Side-chain changes in a nanobody against a Lentzea DUF3024 protein

Target, the DUF3024 domain-containing protein from Lentzea: MPVPDTHLRQIVRWCEGKVPERVRHQVRVEHAVRGSNVTILERRAPWNEEFGPEWTRQAIAQLRFDGTSWWLYWPDRNTRWHLFEDARAPAVSPGPLLDVIDDPRSPFWG

Starting nanobody, numbered sequentially along the chain: QVQLVESGGGSVQPGGSLRLSCVVSGYTIRIHATGWFRQVPGKGLEWVSGIETFFGTAYYADSVKGRFTISQDNAKNTVYLQMNSLKPEDTAMYYCAAMAHRGLLSPDYIYWGKGTQVTVSS

Predicted structure:
Amino acid sequence: MPVPDTHLRQIVRWCEGKVPERVRHQVRVEHAVRGSNVTILERRAPWNEEFGPEWTRQAIAQLRFDGTSWWLYWPDRNTRWHLFEDARAPAVSPGPLLDVIDDPRSPFWG
Amino acid sequence: QVQLVESGGGSVQPGGSLRLSCVVSGYTIRIHATGWFRQVPGKGLEWVSGIETFFGTAYYADSVKGRFTISQDNAKNTVYLQMNSLKPEDTAMYYCAAMAHRGLLSPDYIYWGKGTQVTVSS
Repeated sequence: MPVPDTHLRQIVRWCEGKVPERVRHQVRVEHAVRGSNVTILERRAPWNEEFGPEWTRQAIAQLRFDGTSWWLYWPDRNTRWHLFEDARAPAVSPGPLLDVIDDPRSPFWG
Repeated sequence: QVQLVESGGGSVQPGGSLRLSCVVSGYTIRIHATGWFRQVPGKGLEWVSGIETFFGTAYYADSVKGRFTISQDNAKNTVYLQMNSLKPEDTAMYYCAAMAHRGLLSPDYIYWGKGTQVTVSS
């Protein structure tokens, strides 16, 4: 099930806008596409030079397209994905689910 | 209030092994990496190893590659350092450290344990 290009671009633009310029040296939001799944990733700067130049990776959320609708998943501590139940899900476009992730009271960002 | 409690230190002969544990506890905070540092008397703090919480990618200082292995059990909130082929030069106070934050735009903090002594002597 290919992800619609317009929906993927919406997710990408959302990721690019999440972190203000003043803090991009310490944290970034990125995406990874695998099949019909788009994973939202939090990247954080390394804590010292000996740890290497690599930023850490943390999966925050996953948007899954089923050919018609988008679904929102969250990861537990054992890297298992669970359906996040919210009145805005499922949705015909990613926007409502991105709003769920954006809610400042939501658990997605820690 | 993140707390880190190390255990597993002790005295061993050269060539011996020890396994250090670090139990992390606390509420409402995202730990995104945990690691081990050590301090030898007369020298500064030296990074030993680190592990990313979610993906489990492990990193090592060159001085311990091939001898030490970091691992984690996220269900138990515990990080381990398996130390094999120990040398007198590995004698140090070993500290667990966790890199954490409280939301996307918050700065990172480093939380430290109180340390556990490892002594390698003949």

None of these binders was made or tested, so all structures and binding effects are predictions.

1. A33W and L104H were made on the starting design, the first baseline. Ala33 in CDR1 grazed target Thr56, while Leu104 in CDR3 lay against target Lys18, Val19, Val29, Glu42 and Trp109, its backbone hydrogen-bonded to Arg44. This variant showed a predicted loss in affinity and was dropped. Trp33 reached target Phe51, and His104 hydrogen-bonded to Glu42 but kept only Trp109 of its other partners. Two packing contacts elsewhere also disappeared. Histidine may suit that partly hydrophobic pocket poorly, though Trp33 could share the blame.

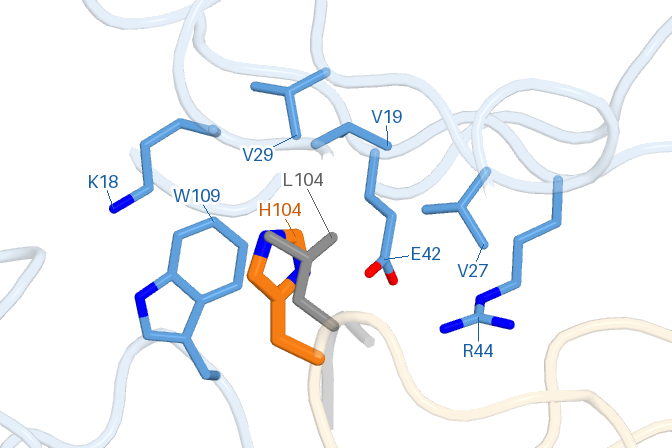
L104H, with the old side chain gray, the new one orange and target residues blue, including Lys18, Val19, Val29, Glu42 and Trp109. In every panel, a dashed line is a polar contact in that particular model; the text goes by what most predictions agree on, which may be fewer bonds.

2. R30S and E52Y came next. Arg30 in CDR1 formed a salt bridge with target Glu42, lay against Gln58 and Gly110, and hydrogen-bonded to the Phe108 backbone. Glu52 in CDR2 rested on target Thr56. The computed association was strongly disfavored relative to the baseline, and no reliable pose emerged. Serine lacks arginine's reach and charge, and tyrosine adds bulk, so either could have been responsible.

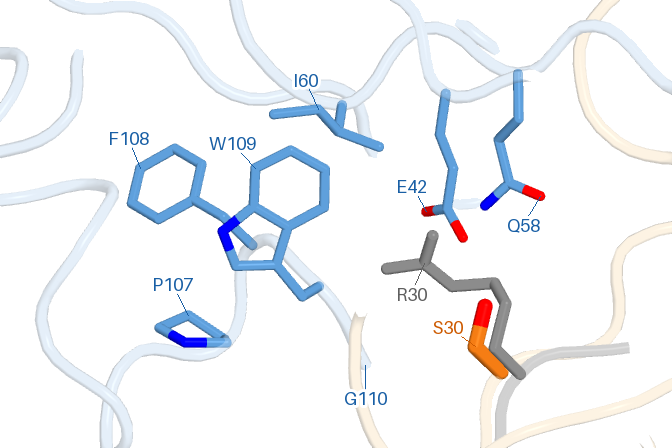
R30S beside target Glu42, Gln58, Phe108 and Gly110.

3. F55R replaced a CDR2 ring that sat against target Leu41, Arg57 and Gln58. The prediction was a large impairment, with no trustworthy binding mode. Arginine probably gave up the ring's packing while bringing a positive charge close to target Arg57.

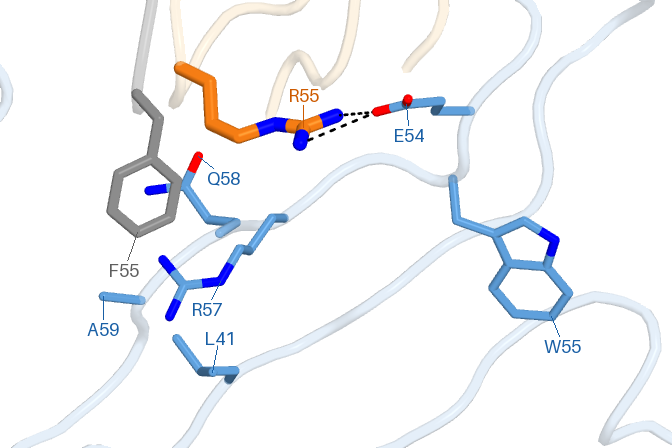
F55R near target Leu41, Arg57 and Gln58.

4. A33P was paired with D108L. Ala33 only brushed target Thr56, whereas Asp108 in CDR3 packed against target Arg44 and formed a salt bridge with it. This binder was predicted to grip the target much worse and could not be placed with confidence. Leucine cannot pair with arginine's charge, and proline may have strained CDR1.

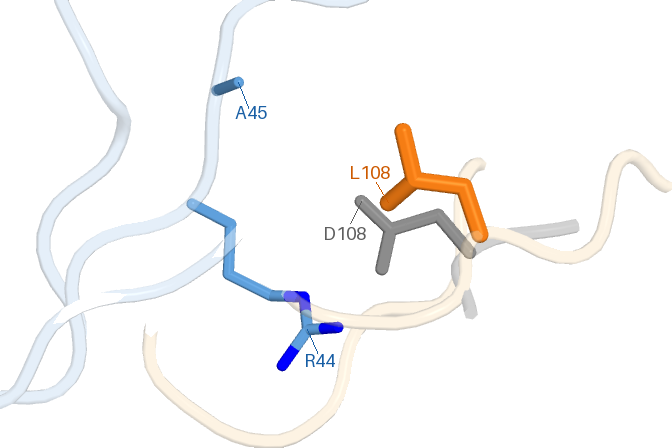
D108L, laid onto the baseline's pose, beside target Arg44 and Ala45.

5. F55W came with P107L. Phe55 contacted target Leu41, Arg57 and Gln58, and Pro107 in CDR3 lightly touched target Gln26 and Arg44. The variant showed a large computed loss in affinity, and its pose was uncertain. Tryptophan might be too large for the site, or the loop might have needed proline's rigidity.

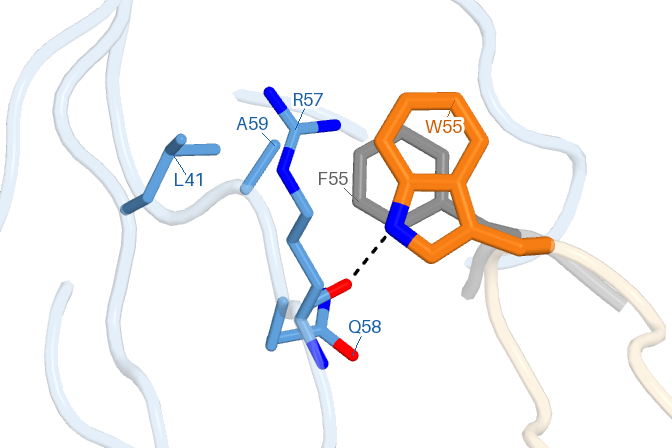
F55W with target Leu41, Arg57, Gln58 and Ala59.

6. M99A shortened a CDR3 side chain that lay against target Trp47. The predicted association was far less favorable than the baseline's, with no dependable pose. As a lone change, this suggests that position 99 needs enough length to cover the target's indole ring.

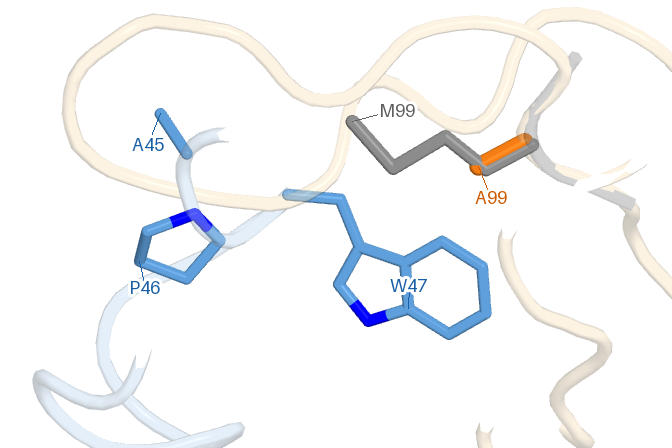
M99A, superimposed on the baseline's pose, near target Ala45, Pro46 and Trp47.

7. H32E and H101W changed two histidines that both packed against target Arg44. His32 in CDR1 also hydrogen-bonded to target Thr56, and His101 in CDR3 to target Glu42. The modelled result was a severe impairment, without a credible complex. Tryptophan may have crowded the site, or Glu32 may have been repelled by target Glu42.

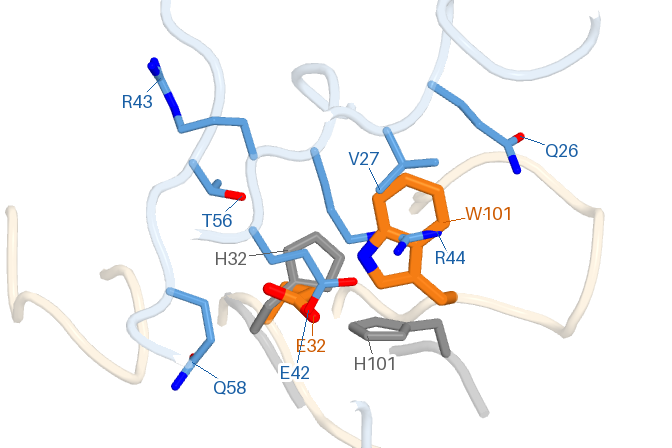
H101W and H32E, laid onto the baseline's pose, around target Glu42, Arg44 and Thr56.

8. M99E and G103F were both in CDR3, where Met99 rested on target Trp47 and Gly103 skimmed target Arg44, Trp109 and Gly110. The binder was expected to hold the target much less well, and no convincing pose was found. A carboxylate is a poor partner for an aromatic face, and phenylalanine may not fit where glycine sat.

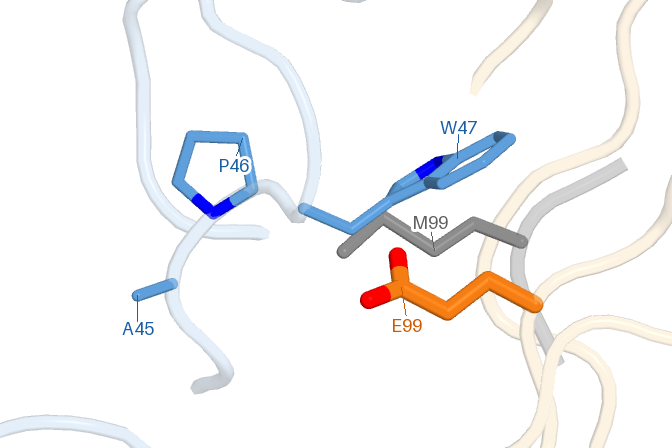
M99E beside target Ala45, Pro46 and Trp47.

9. H32N replaced the histidine that packed on target Arg44 and hydrogen-bonded to Thr56. The variant showed a predicted gain in affinity and became the baseline. Asn32 made only glancing contact with those two residues, so the contacts do not explain the gain. A smaller, neutral polar side chain may simply have been easier to accommodate.

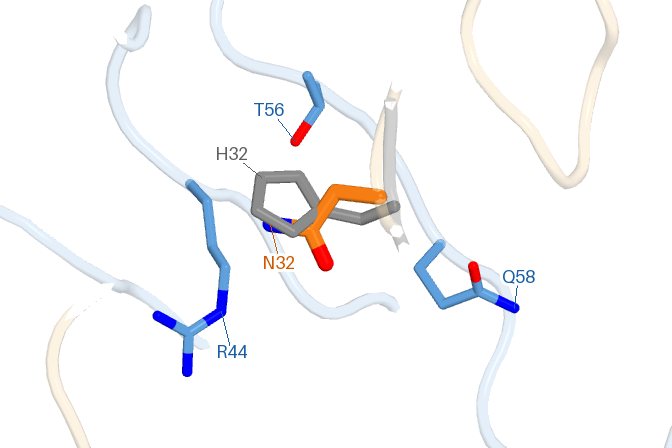
H32N with target Arg44, Thr56 and Gln58.

10. F54K and I110W were made on the H32N baseline. Phe54 in CDR2 nestled against target Gln58, Ala59, Pro75 and Thr79, and Ile110 in CDR3 touched target Trp47. The computed association was heavily disfavored, and the binder had no settled position. Lysine probably could not replace the ring's broad packing surface, although the larger residue at 110 could also have interfered.

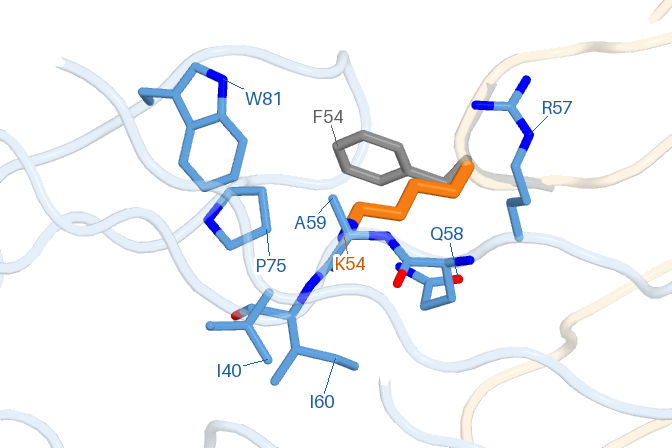
F54K, overlaid on the baseline's pose, near target Gln58, Ala59 and Pro75.

11. G35D and G103M added side chains to two glycines. Gly35 in CDR1 had no consistent target contact, and Gly103 just reached target Arg44 and Trp109. A major impairment was predicted, with no reliable pose. Asp35 could have put a charge in a confined spot. Position 103 may also need to stay small, but neither replacement there was tried alone.

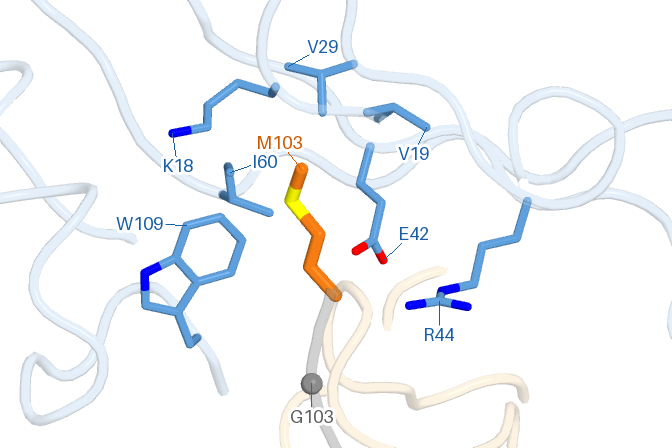
G103M near target Glu42, Arg44 and Trp109.

12. E52W was combined with L105Q. In this baseline, Glu52 packed on target Thr56 and hydrogen-bonded to the Arg57 backbone, while Leu105 in CDR3 lay on target Pro20. The modelled grip was far weaker, and the pose remained unresolved. Tryptophan probably could not reproduce the carboxylate's hydrogen bond, and glutamine offers proline a less hydrophobic partner.

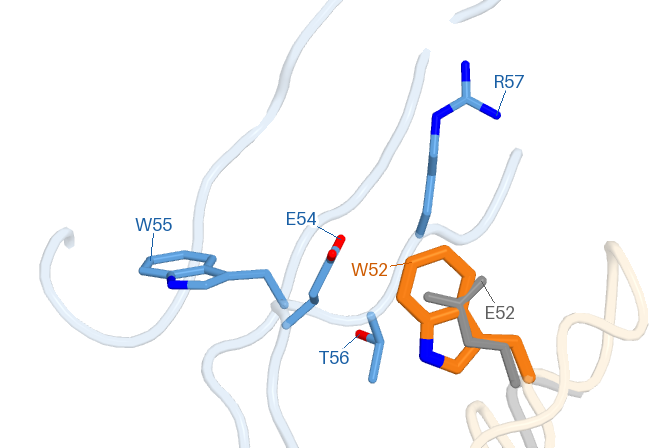
E52W alongside target Thr56 and Arg57.

13. L104V shortened the leucine that now contacted target Lys18, Val29, Glu42 and Trp109, with a backbone hydrogen bond to Arg44. The variant showed a large predicted loss in affinity. Val104 kept the backbone bond and the Trp109 contact but lost the other three. Valine is also hydrophobic, so leucine's reach and shape appear to matter, consistent with the packing that His104 lost.

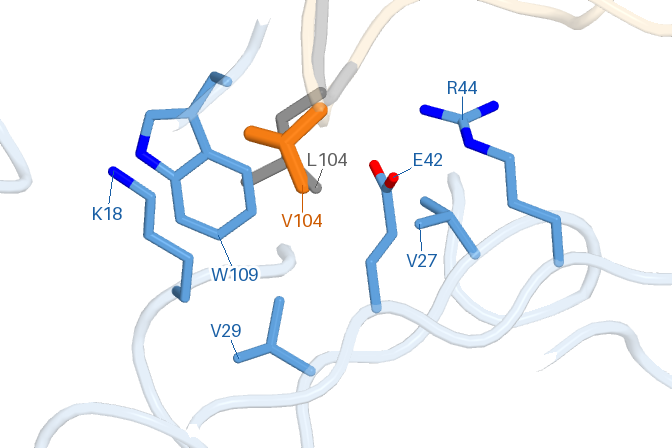
L104V among target Lys18, Val29, Glu42, Arg44 and Trp109.

14. Y59H was made with M99K. Tyr59 in CDR2 leaned on target Glu54, and Met99 on target Trp47. The predicted association was favored over the baseline, and both changes were kept. His59 had no lasting target contact, while Lys99 still packed on Trp47 and added a hydrogen bond to the target's Ala45 backbone. Lysine has the length that alanine lacked and a donor group that glutamate lacked, which makes it a plausible contributor, though it was not isolated. The gain came despite losing binder Arg30's salt bridge to target Glu42 and binder Trp47's contact with target Glu50.

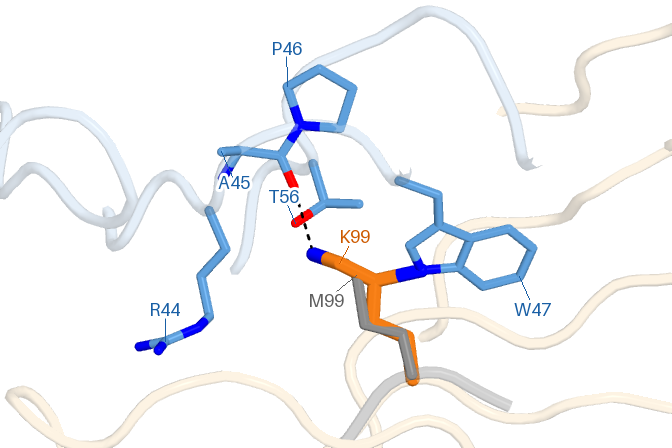
M99K beside target Ala45, Pro46 and Trp47.

15. E52R and F55V were made on this new baseline. Glu52 touched target Thr56 and hydrogen-bonded to the Arg57 backbone, and Phe55 covered target Leu41, Arg57, Gln58 and Ala59. The prediction was a marked impairment, with no dependable placement. Reversing the charge near target Arg57 and shrinking the ring to valine could each have been costly.

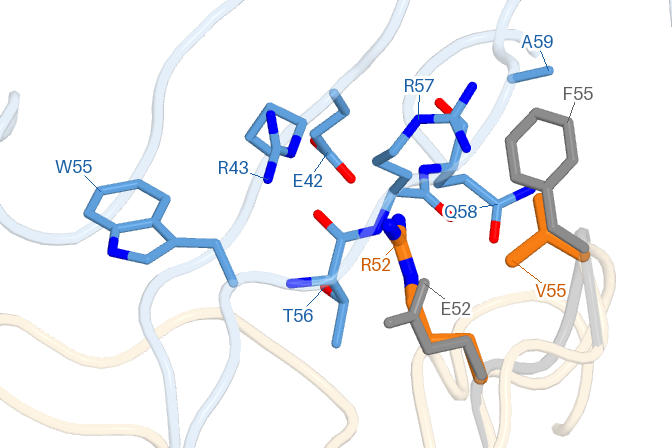
E52R and F55V, laid onto the baseline's pose, near target Thr56, Arg57, Gln58 and Ala59.

16. A33I came with S106P. Ala33 made only faint contact with target Trp47 and Thr56, and Ser106 in CDR3 hydrogen-bonded through its backbone to target Arg44. This binder was predicted to grip the target better and became the baseline. Ile33 packed against Trp47 and Thr56, and binder Asn32 gained a hydrogen bond to Thr56. Pro106 gave up the backbone bond but lay against target Val23, Gln26 and Val27. Isoleucine may fill its space without tryptophan's bulk or proline's backbone restriction, and Pro106 may stiffen CDR3, but their contributions cannot be separated.

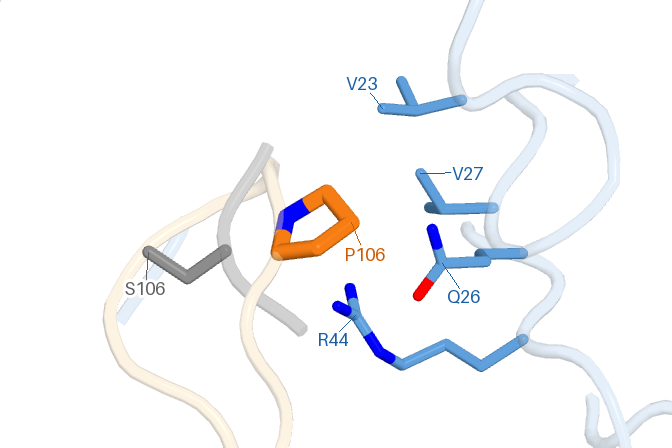
S106P with target Val23, Gln26, Val27 and Arg44.

That last baseline, carrying H32N, A33I, Y59H, M99K and S106P, was the best design overall, with a confidently modelled interface and predicted binding far better than the starting nanobody's.

Final sequence: QVQLVESGGGSVQPGGSLRLSCVVSGYTIRINITGWFRQVPGKGLEWVSGIETFFGTAHYADSVKGRFTISQDNAKNTVYLQMNSLKPEDTAMYYCAAKAHRGLLPPDYIYWGKGTQVTVSS

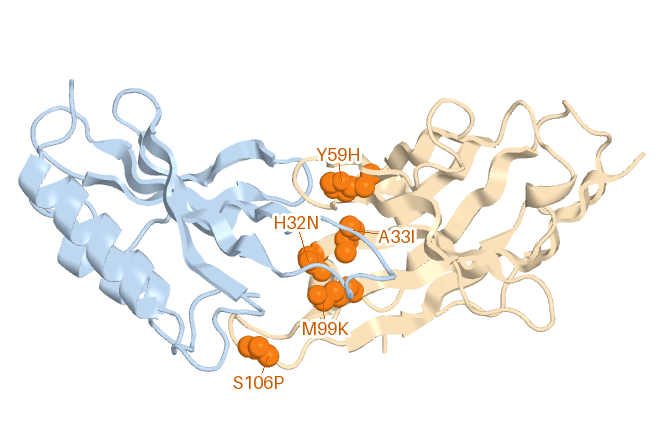
The whole final complex, with the target pale blue, the binder pale orange and the side chains that differ from the start as orange spheres.

For this target, the predictions favored close packing at several patches. Binder position 104 did best with leucine, reaching target Lys18, Val19, Val29, Glu42 and Trp109, while Leu105 and Pro106 covered the neighboring Pro20, Val23, Gln26 and Val27. Target Trp47 suited a long side chain at 99, with lysine also bonding to the target backbone, and a medium hydrophobic one at 33. Binder framework residues Phe37 and Trp47 covered target Phe51. In CDR2, the favored designs kept phenylalanines at 54 and 55, against the target surface around Gln58.

The favored polar arrangement had a small neutral asparagine at binder position 32 by target Thr56, Asp108 paired with target Arg44, and His101 bonded to target Glu42. Binder Glu52 and Arg30 bonded to the target backbone, although Arg30's salt bridge appeared dispensable.

The clearest things to avoid, from single changes, were arginine at 55, alanine at 99 and valine at 104. The predictions also went against replacing Gly103 or Glu52 and against every added tryptophan, but those changes always came with another, so those cautions are less certain.